# Antibody Fv replacements against a bacterial HicB-like antitoxin

Target, the HicB-like antitoxin of a toxin-antitoxin system: MSPKTLRLGYVSLPFDKIMNMIYWKSDKFWLGRFIEHPDIMTQGETIEELEKNLKDAFEVFLIYSITTR

Starting heavy (HC) and light (LC) variable domains, each numbered sequentially: VH: EVQLEESGPELVRPGTSVKISCKASGYVFSVSIMGWVKQRPGHGFEWIGDIYPPTGRTTNNEKFRGKAILTADTSSSTAYMQLSSLTSEDSAVYFCARLAYSTHALAYWGQGTSVTVSS VL: DIVLTQAAFSNPVTLGASASISCRSSKSLTSPLGRKLFYWYLQKPGQSPQLLIYQASKRFSGAPDRFSGSGSGTDFTLRISRVEAEDVGVYYCAQRGRQSLTFGGGTKLEIK

Predicted complex (target, then binder):
């Protein structure tokens, strides 16, 4: 298995909130997850797309996390 | 491109179970929500539930509690739905669909699996 | 629970004319962060549904620009300018709430 090179970044969220992400290249895609919410993970073809997708995933996860048990 | 390939048509007897597969490609299956939807003539579309493969958590329509069980196998990029205690009311076309986070919607759909429950 | 109501048939239209399809929600649609989680899908004969509009008014990738969505509160409309033969099918509105995804009954677009 090739070693993963983990990278640190951040994602700006609404209401001036900033969350930290860990991200890495996997095959053809960038993968990433929030440090503060490690269950929230997604992908992008570019790092910029990954950041946007993480922001959108956080909003979707709010819907499910508030209502799921 | 995102592709969802569902398993082939099923002709089954009442009281049995069936397991439908949905194989994904063109995206990272292990980080994407997958939904399941039932379509019958005269009843439109009914949402069955969603599964989030990283945690295995599901959000289920109460109408399908005890009827449908959603699972995922990240190693094969395949989602499954098992329908139990089949009756004629379960005869329908069943779709898997990937949620696109940017839309908060089921945006990419499989071709559908026809299930016919016949005595 | 929210019920989405659509007429089963649109008024028949001629090719090249405009069409409108309406959807009424039983409750005013609100969501966290102010997003309208309201959608339009097209199911062409023999095909899977395709997402056309999200957030009530935004076109999804691949949707022709002659499709537009509008509405707020309980009343939503899909407009199709310059109807083409490929637009034939059943149009469904949908909404997402907490632990729910609800579809309207569908409106069949007919061409004279």
């Amino acid at each position: 298995m090739s070693p993963k090179t983990l990278r640190l970044g951040y994602v700006s969220l609404p209401f001036d909130k900033i969350m930290n992400m860990i991200y890495w290249k996997s095959d053809k895609f960038w993968l990433g997850r929030f440090i503060e919410h490690p269950d929230i993970m997604t992908q992008g073809e570019t790092i910029e797309e990954l950041e946007k997708n993480l922001k959108d995933a956080f909003e979707v996860f709010l819907i499910y996390s508030i209502t799921t048990r | 491109e995102v592709q969802l390939e569902e398993s082939g048509p099923e002709l089954v007897r009442p009281g049995t179970s069936v397991k439908i597969s949905c194989k994904a490609s063109g995206y990272v299956f292990s980080v994407s929500i997958m939904g399941w939807v039932k379509q019958r003539p005269g009843h439109g579309f009914e949402w069955i539930g969603d599964i989030y493969p990283p945690t295995g958590r599901t959000t289920n329509n109460e109408k399908f509690r005890g009827k449908a069980i959603l699972t995922a196998d990240t190693s094969s990029s395949t989602a499954y739905m098992q329908l139990s205690s089949l009756t004629s009311e379960d005869s329908a076309v069943y779709f898997c669909a990937r949620l696109a986070y940017s839309t908060h919607a089921l945006a990419y759909w499989g071709q559908g699996t026809s299930v016919t429950v016949s005595s | 629970d929210i019920v989405l109501t659509q007429a089963a048939f649109s008024n028949p239209v001629t090719l090249g004319a405009s069409a409108s399809i309406s959807c009424r929600s039983s409750k005013s649609l609100t969501s966290p962060l102010g997003r309208k989680l309201f959608y339009w899908y097209l199911q062409k004969p023999g095909q899977s549904p395709q997402l056309l509009i999200y957030q009530a008014s935004k076109r999804f990738s691949g949707a022709p620009d002659r499709f537009s969505g509008s509405g707020s509160g309980t009343d939503f409309t899909l407009r199709i300018s310059r109807v083409e033969a490929e637009d034939v099918g059943v149009y469904y509105c949908a909404q997402r709430g907490r632990q729910s995804l609800t579809f309207g009954g569908g409106t069949k677009l007919e061409i004279k």

All structures and binding effects here come from computation, not measurement.

## Round 1: LC Q99G

LC Q99, in CDR-L3, has no lasting contact with the target. The predicted verdict on LC Q99G is neutral, and the starting design stays. Glycine only grazes target I63, and the glutamine apparently had little to contribute.

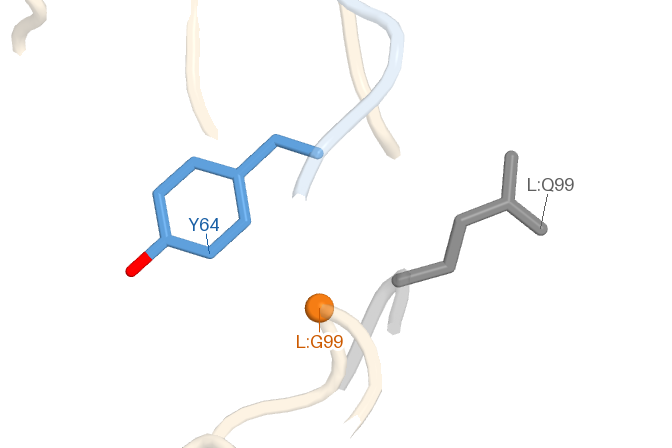
LC Q99G near target Y64, with the old binder overlaid on the new pose; close-ups show old side chains in gray, new ones in orange and target residues in blue. These views use one predicted model apiece and draw its polar contacts as dashes; some don't hold up in repeat predictions, and the text doesn't count them.

## Round 2: LC R96L

LC R96, in CDR-L3, lies against target Y64 and hydrogen-bonds to it. The leucine variant is predicted to bind about as well as the best design so far and is not kept. Leucine touches target I63 and Y64, while HC H104 gains a hydrogen bond to target E59 and LC P32 reaches target L62. These contacts may offset the arginine's lost bond.

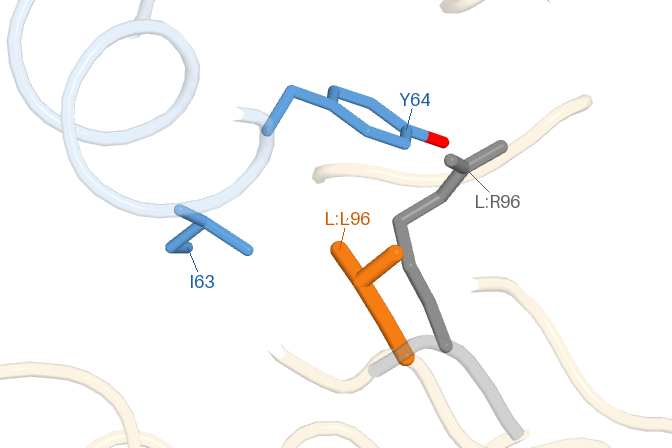
LC R96L with target I63 and Y64.

## Round 3: HC G26K + Y52D

HC G26, in CDR-H1, brushes target F29. HC Y52, in CDR-H2, hydrogen-bonds to the backbone of target D39 and M41 and rests against D39 and F61.

With both replacements, predicted association is strongly disfavored relative to the best design so far, and they are dropped. No reliable pose emerges. Trading an aromatic ring for a negative charge near target D39 is a plausible cause, though the lysine may contribute.

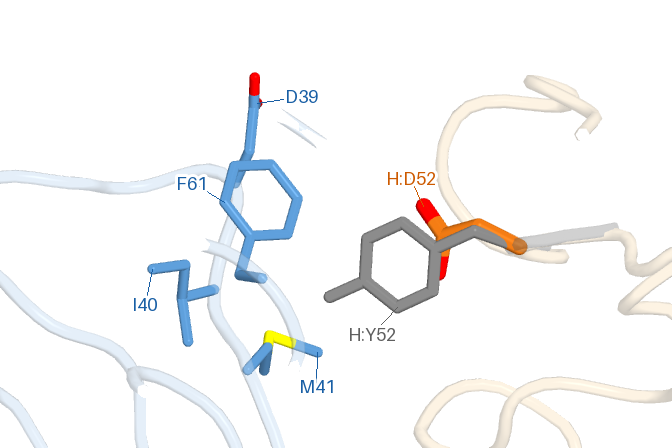
HC Y52D overlaid on the earlier pose, with target D39, M41 and F61.

## Round 4: HC V28L + Y101S

HC V28, in CDR-H1, sits against target strand residues F29, L31 and Q43, with a backbone hydrogen bond to Q43. HC Y101, in CDR-H3, covers target T42 and helix residues D56, A57 and V60.

The computed verdict is a large loss, so neither is kept. The variant cannot be placed with confidence. Serine would leave much of the ring's space empty, and leucine may fit the strands poorly.

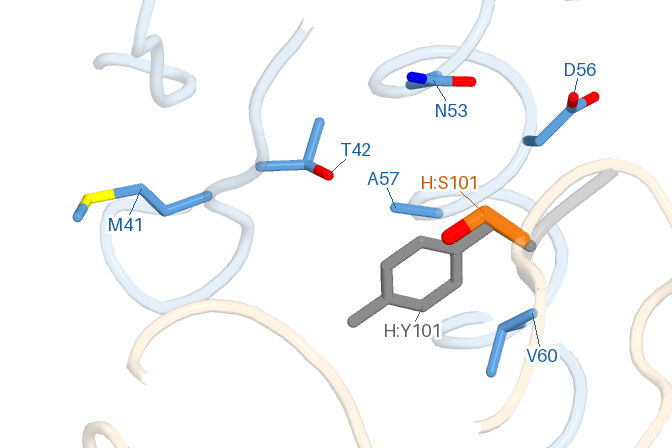
HC Y101S with target T42, D56, A57 and V60.

## Round 5: LC R96K + S100T

LC R96 has its hydrogen bond and side-chain contact with target Y64, while LC S100, also in CDR-L3, has no steady partner. This variant is a stronger predicted binder and becomes the best design so far.

Lysine stays against Y64 without the hydrogen bond, and threonine makes no lasting contact. The bond thus looks dispensable, but the contacts do not explain the gain.

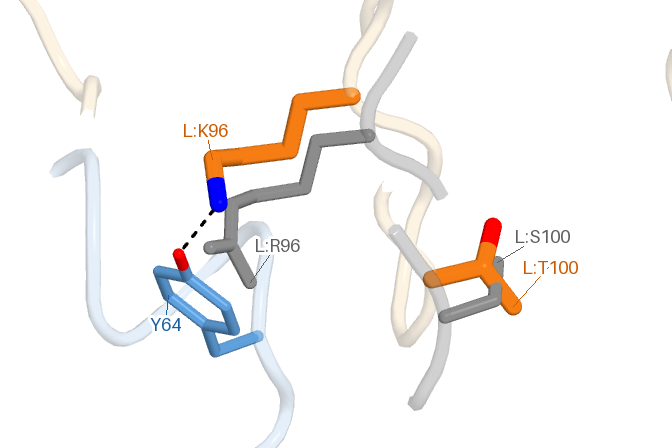
LC R96K + S100T with target Y64.

## Round 6: HC V28S + L99M

HC V28 still meets target F29, L31 and Q43. HC L99, in CDR-H3, initially touched target V60 but now has no steady contact. Modelled association is disfavored for this pair, and the round 5 design stays.

The pose is uncertain. Serine would remove nonpolar surface from beside F29 and L31, although an effect of methionine on the loop cannot be excluded.

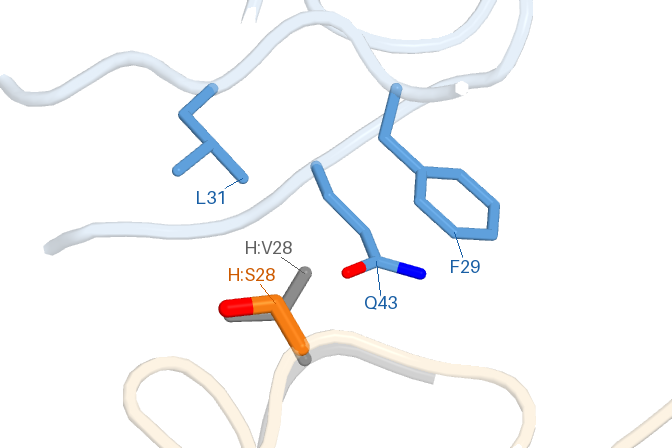
HC V28S with target F29, L31 and Q43.

## Round 7: HC D50Y + Y52F

HC D50, in CDR-H2, no longer has its initial hydrogen bond to target Y64. HC Y52 contacts target D39 and F61 and bonds to the D39 and M41 backbone. The predicted verdict is a loss, and both replacements are set aside.

Phenylalanine preserves the ring contacts but lacks the hydroxyl for those bonds. The new tyrosine only skims target I66, and HC T55 loses target D39. The missing hydroxyl is a likely cost, though it is not tested alone.

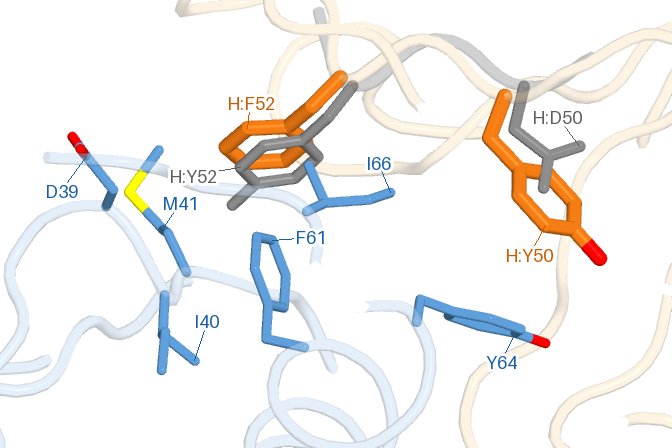
HC D50Y + Y52F with target D39, M41, F61, Y64 and I66.

## Round 8: HC P54Y

HC P54, in CDR-H2, makes no sustained contact with the target. The tyrosine variant is predicted to bind far more strongly than the best design so far and takes its place.

Tyrosine hydrogen-bonds to the backbone of target P38 and lies against D39 and M41. HC R57 gains a salt bridge to target D39 and HC H104 a hydrogen bond to target E59, while HC Y52 loses its D39 backbone bond. The gain probably comes from an idle position now offering the target's loop both a broad ring and a polar tip.

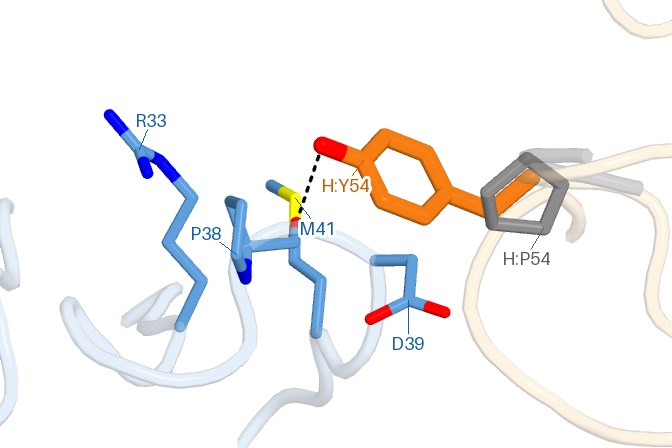
HC P54Y with target R33, P38, D39 and M41.

## Round 9: HC V28Y + LC G34M

HC V28 occupies its site on target F29, L31 and Q43, whereas LC G34, in CDR-L1, has no stable contact. Computed association is heavily disfavored with this pair, which is discarded.

Tyrosine merely brushes Q43, and methionine finds no partner. LC P32 also loses target I63, and LC L33 loses target P14 and F15. The ring may be too bulky for the valine site, and replacing glycine may distort CDR-L1.

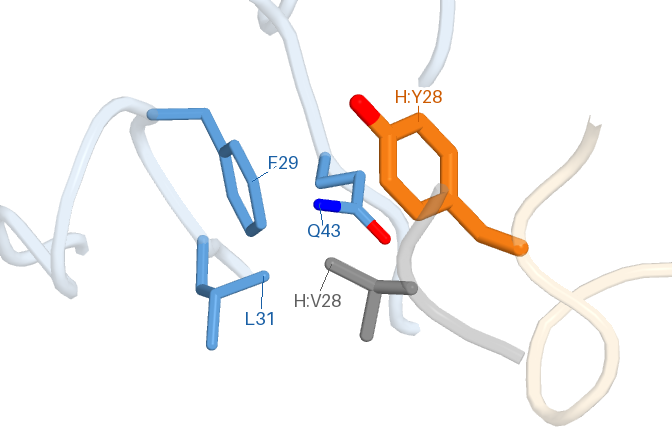
HC V28Y with target F29, L31 and Q43.

## Round 10: HC Y101F + LC T100S

HC Y101 now touches target A57, V60 and F61. LC T100, which reverts here to serine, has no steady contact. The predicted verdict is a gain, making this the best design so far.

Phenylalanine keeps those contacts and also reaches target T42 and D56, although the salt bridge from HC R57 to target D39 disappears. Serine remains uninvolved. Without a hydroxyl to accommodate, the ring may settle better into this largely nonpolar site.

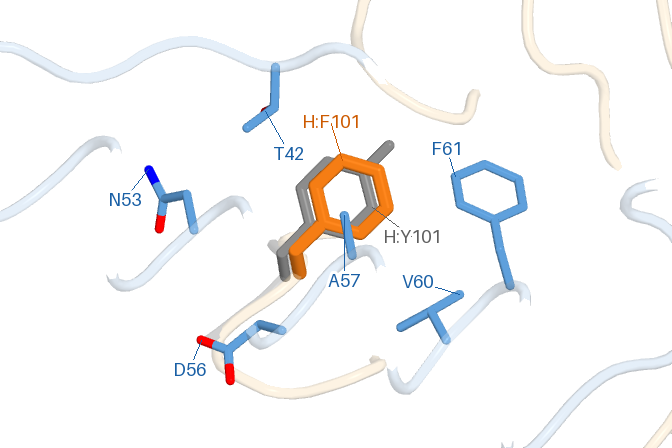
HC Y101F with target T42, D56, A57, V60 and F61.

## Round 11: LC R35K + Q99G

LC R35, in CDR-L1, forms a salt bridge with target E59 but sits near the like charge of target K55. LC Q99 now rests against target I66. The variant is essentially no different in predicted binding, so the round 10 design stays.

Lysine bridges to both target D56 and E59, while glycine loses I66 and just grazes target I63 and T67. The effects may cancel, or both may be small.

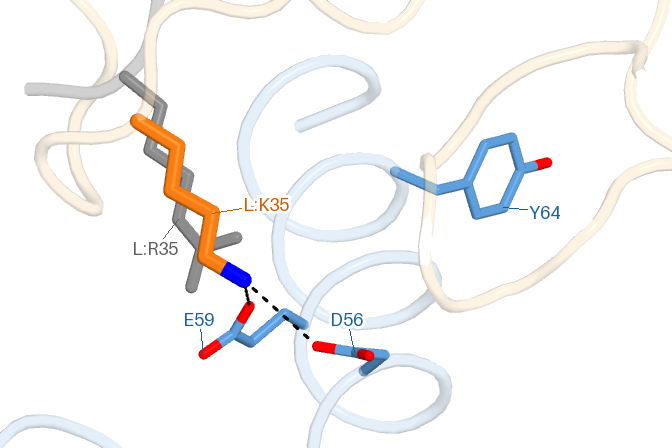
LC R35K with target D56, E59 and Y64.

## Round 12: HC Y52F + LC S31G

HC Y52 bonds to the backbone of target M41 and touches F61. LC S31, in CDR-L1, lies against target Y64. With both replaced, predicted association is far less favorable than for the best design so far, and neither is retained.

No dependable pose is found. As in round 7, losing the hydroxyl is a suspect, and glycine could also loosen CDR-L1.

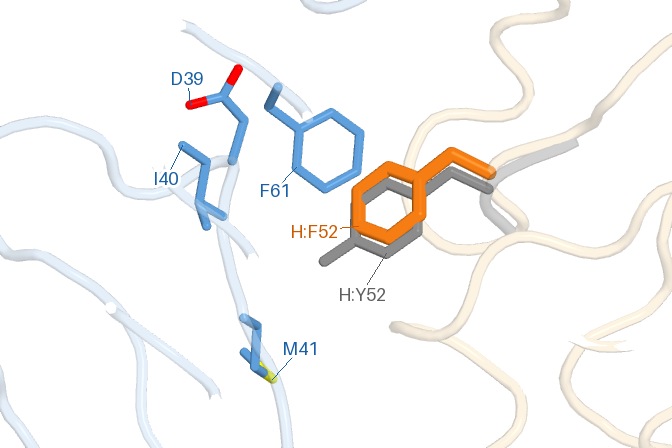
HC Y52F overlaid on the earlier pose, with target D39, M41 and F61.

## Round 13: LC R35K + S100T

LC R35 pairs with target E59 near K55, and LC S100 has no steady partner. The computed verdict is neutral, and the pair is not adopted.

Lysine keeps the E59 salt bridge, threonine stays uninvolved, and LC S31 gains a hydrogen bond to target Y64. Together with round 11, this suggests that either positive side chain serves at LC 35.

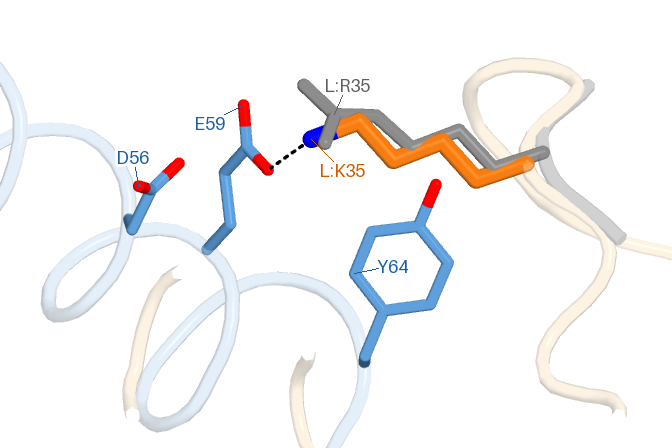
LC R35K with target D56, E59 and Y64.

## Round 14: HC V31I

HC V31, in CDR-H1, sits against target strand residues M41, T42 and Q43. The isoleucine variant is a much weaker predicted binder than the best design so far and is dropped.

Isoleucine touches the same residues, but HC V28 loses target L31, while HC I33 gains target T67 and LC K96 gains target I66. The extra carbon may shift the binder off a snug fit, though these modest changes do not fully explain so large a loss.

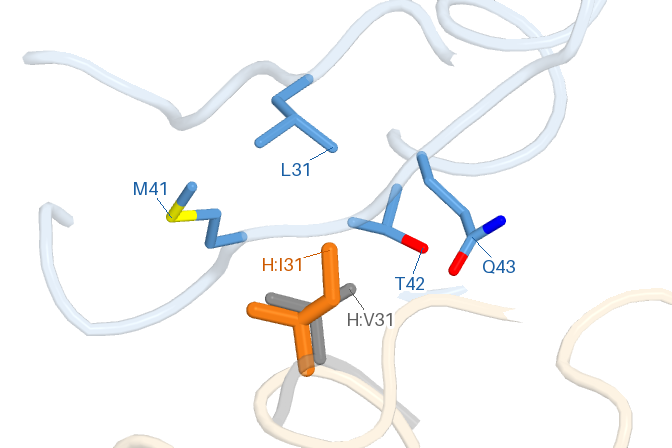
HC V31I with target L31, M41, T42 and Q43.

## Round 15: LC S100T

LC S100 makes no lasting target contact. With threonine alone, modelled association is on par with the best design so far, and serine stays.

Threonine finds no partner either. This neutrality points to HC Y101F as the source of the round 10 gain and, less directly, to LC R96K in round 5.

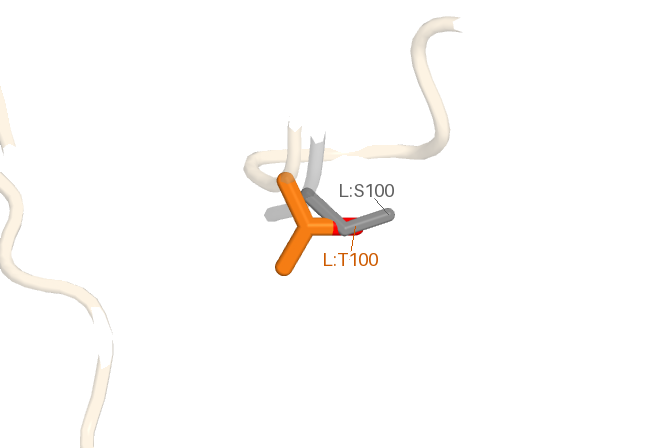
LC S100T, with no target residue near enough to draw.

## Round 16: HC Y27D + LC R98T

HC Y27, in CDR-H1, lightly touches target F29 and Q43. LC R98, in CDR-L3, skims target Y64, S65 and I66. The predicted verdict is a large loss, and both are discarded.

The variant has no trustworthy pose. Such faint contacts do not account for the result; either original residue may help shape its loop.

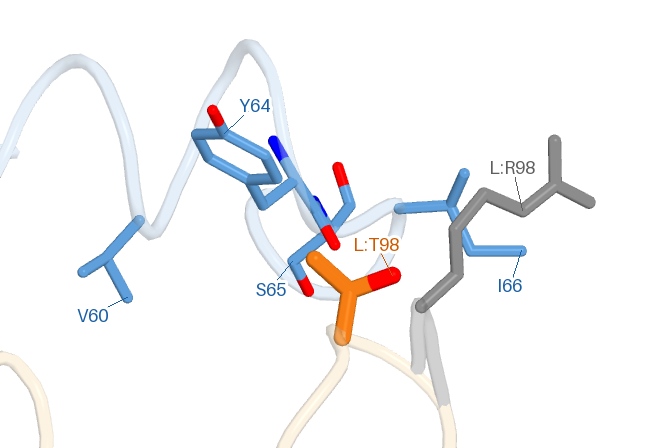
LC R98T overlaid on the earlier pose, with target V60, Y64, S65 and I66.

## The final design: HC P54Y + Y101F + LC R96K

The overall best is the round 10 design, which has a confidently modelled interface and is predicted to bind far better than the start.

Final sequences: VH: EVQLEESGPELVRPGTSVKISCKASGYVFSVSIMGWVKQRPGHGFEWIGDIYPYTGRTTNNEKFRGKAILTADTSSSTAYMQLSSLTSEDSAVYFCARLAFSTHALAYWGQGTSVTVSS VL: DIVLTQAAFSNPVTLGASASISCRSSKSLTSPLGRKLFYWYLQKPGQSPQLLIYQASKRFSGAPDRFSGSGSGTDFTLRISRVEAEDVGVYYCAQKGRQSLTFGGGTKLEIK

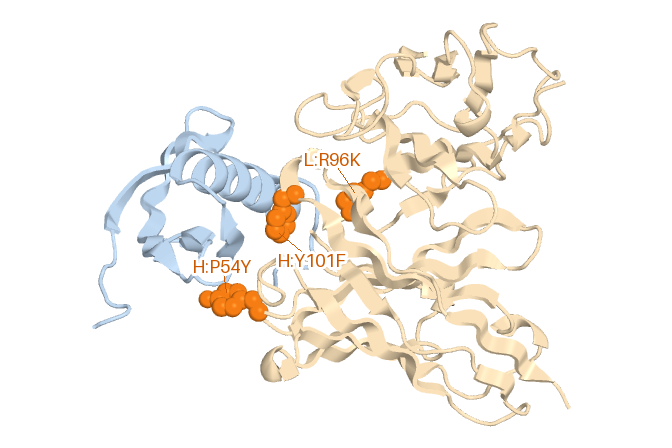
The final complex, with the target in pale blue, the binder in pale orange and side chains that differ from the start as orange spheres.

## What this target wants

The predictions favor aromatic rings at three heavy-chain positions. Tyrosines at HC 52 and 54 combine ring contacts with hydrogen bonds to the target backbone at M41 and P38, respectively. Phenylalanine at HC 101 suits the mostly nonpolar site around target A57, V60 and F61, with HC H104 nearby on target E59, V60 and Y64.

Against the target's strands, they favor compact valines at HC 28 and 31. On the light chain, P32 and L33 supply nonpolar contact with target I63 and Y64, and L33 also reaches target P14 and F15. Arginine or lysine at LC 35 pairs with target E59. Lysine appears preferable at LC 96 for unclear reasons, while LC 99 and 100 tolerate the replacements tried.

The clearest thing to avoid is extra bulk at HC 31, where isoleucine alone causes a large predicted loss. The predictions also disfavor replacing HC V28 or Y52, shrinking HC 101 to serine, and combining HC Y27D + LC R98T, but that evidence comes from paired replacements and cannot fix the blame on one residue.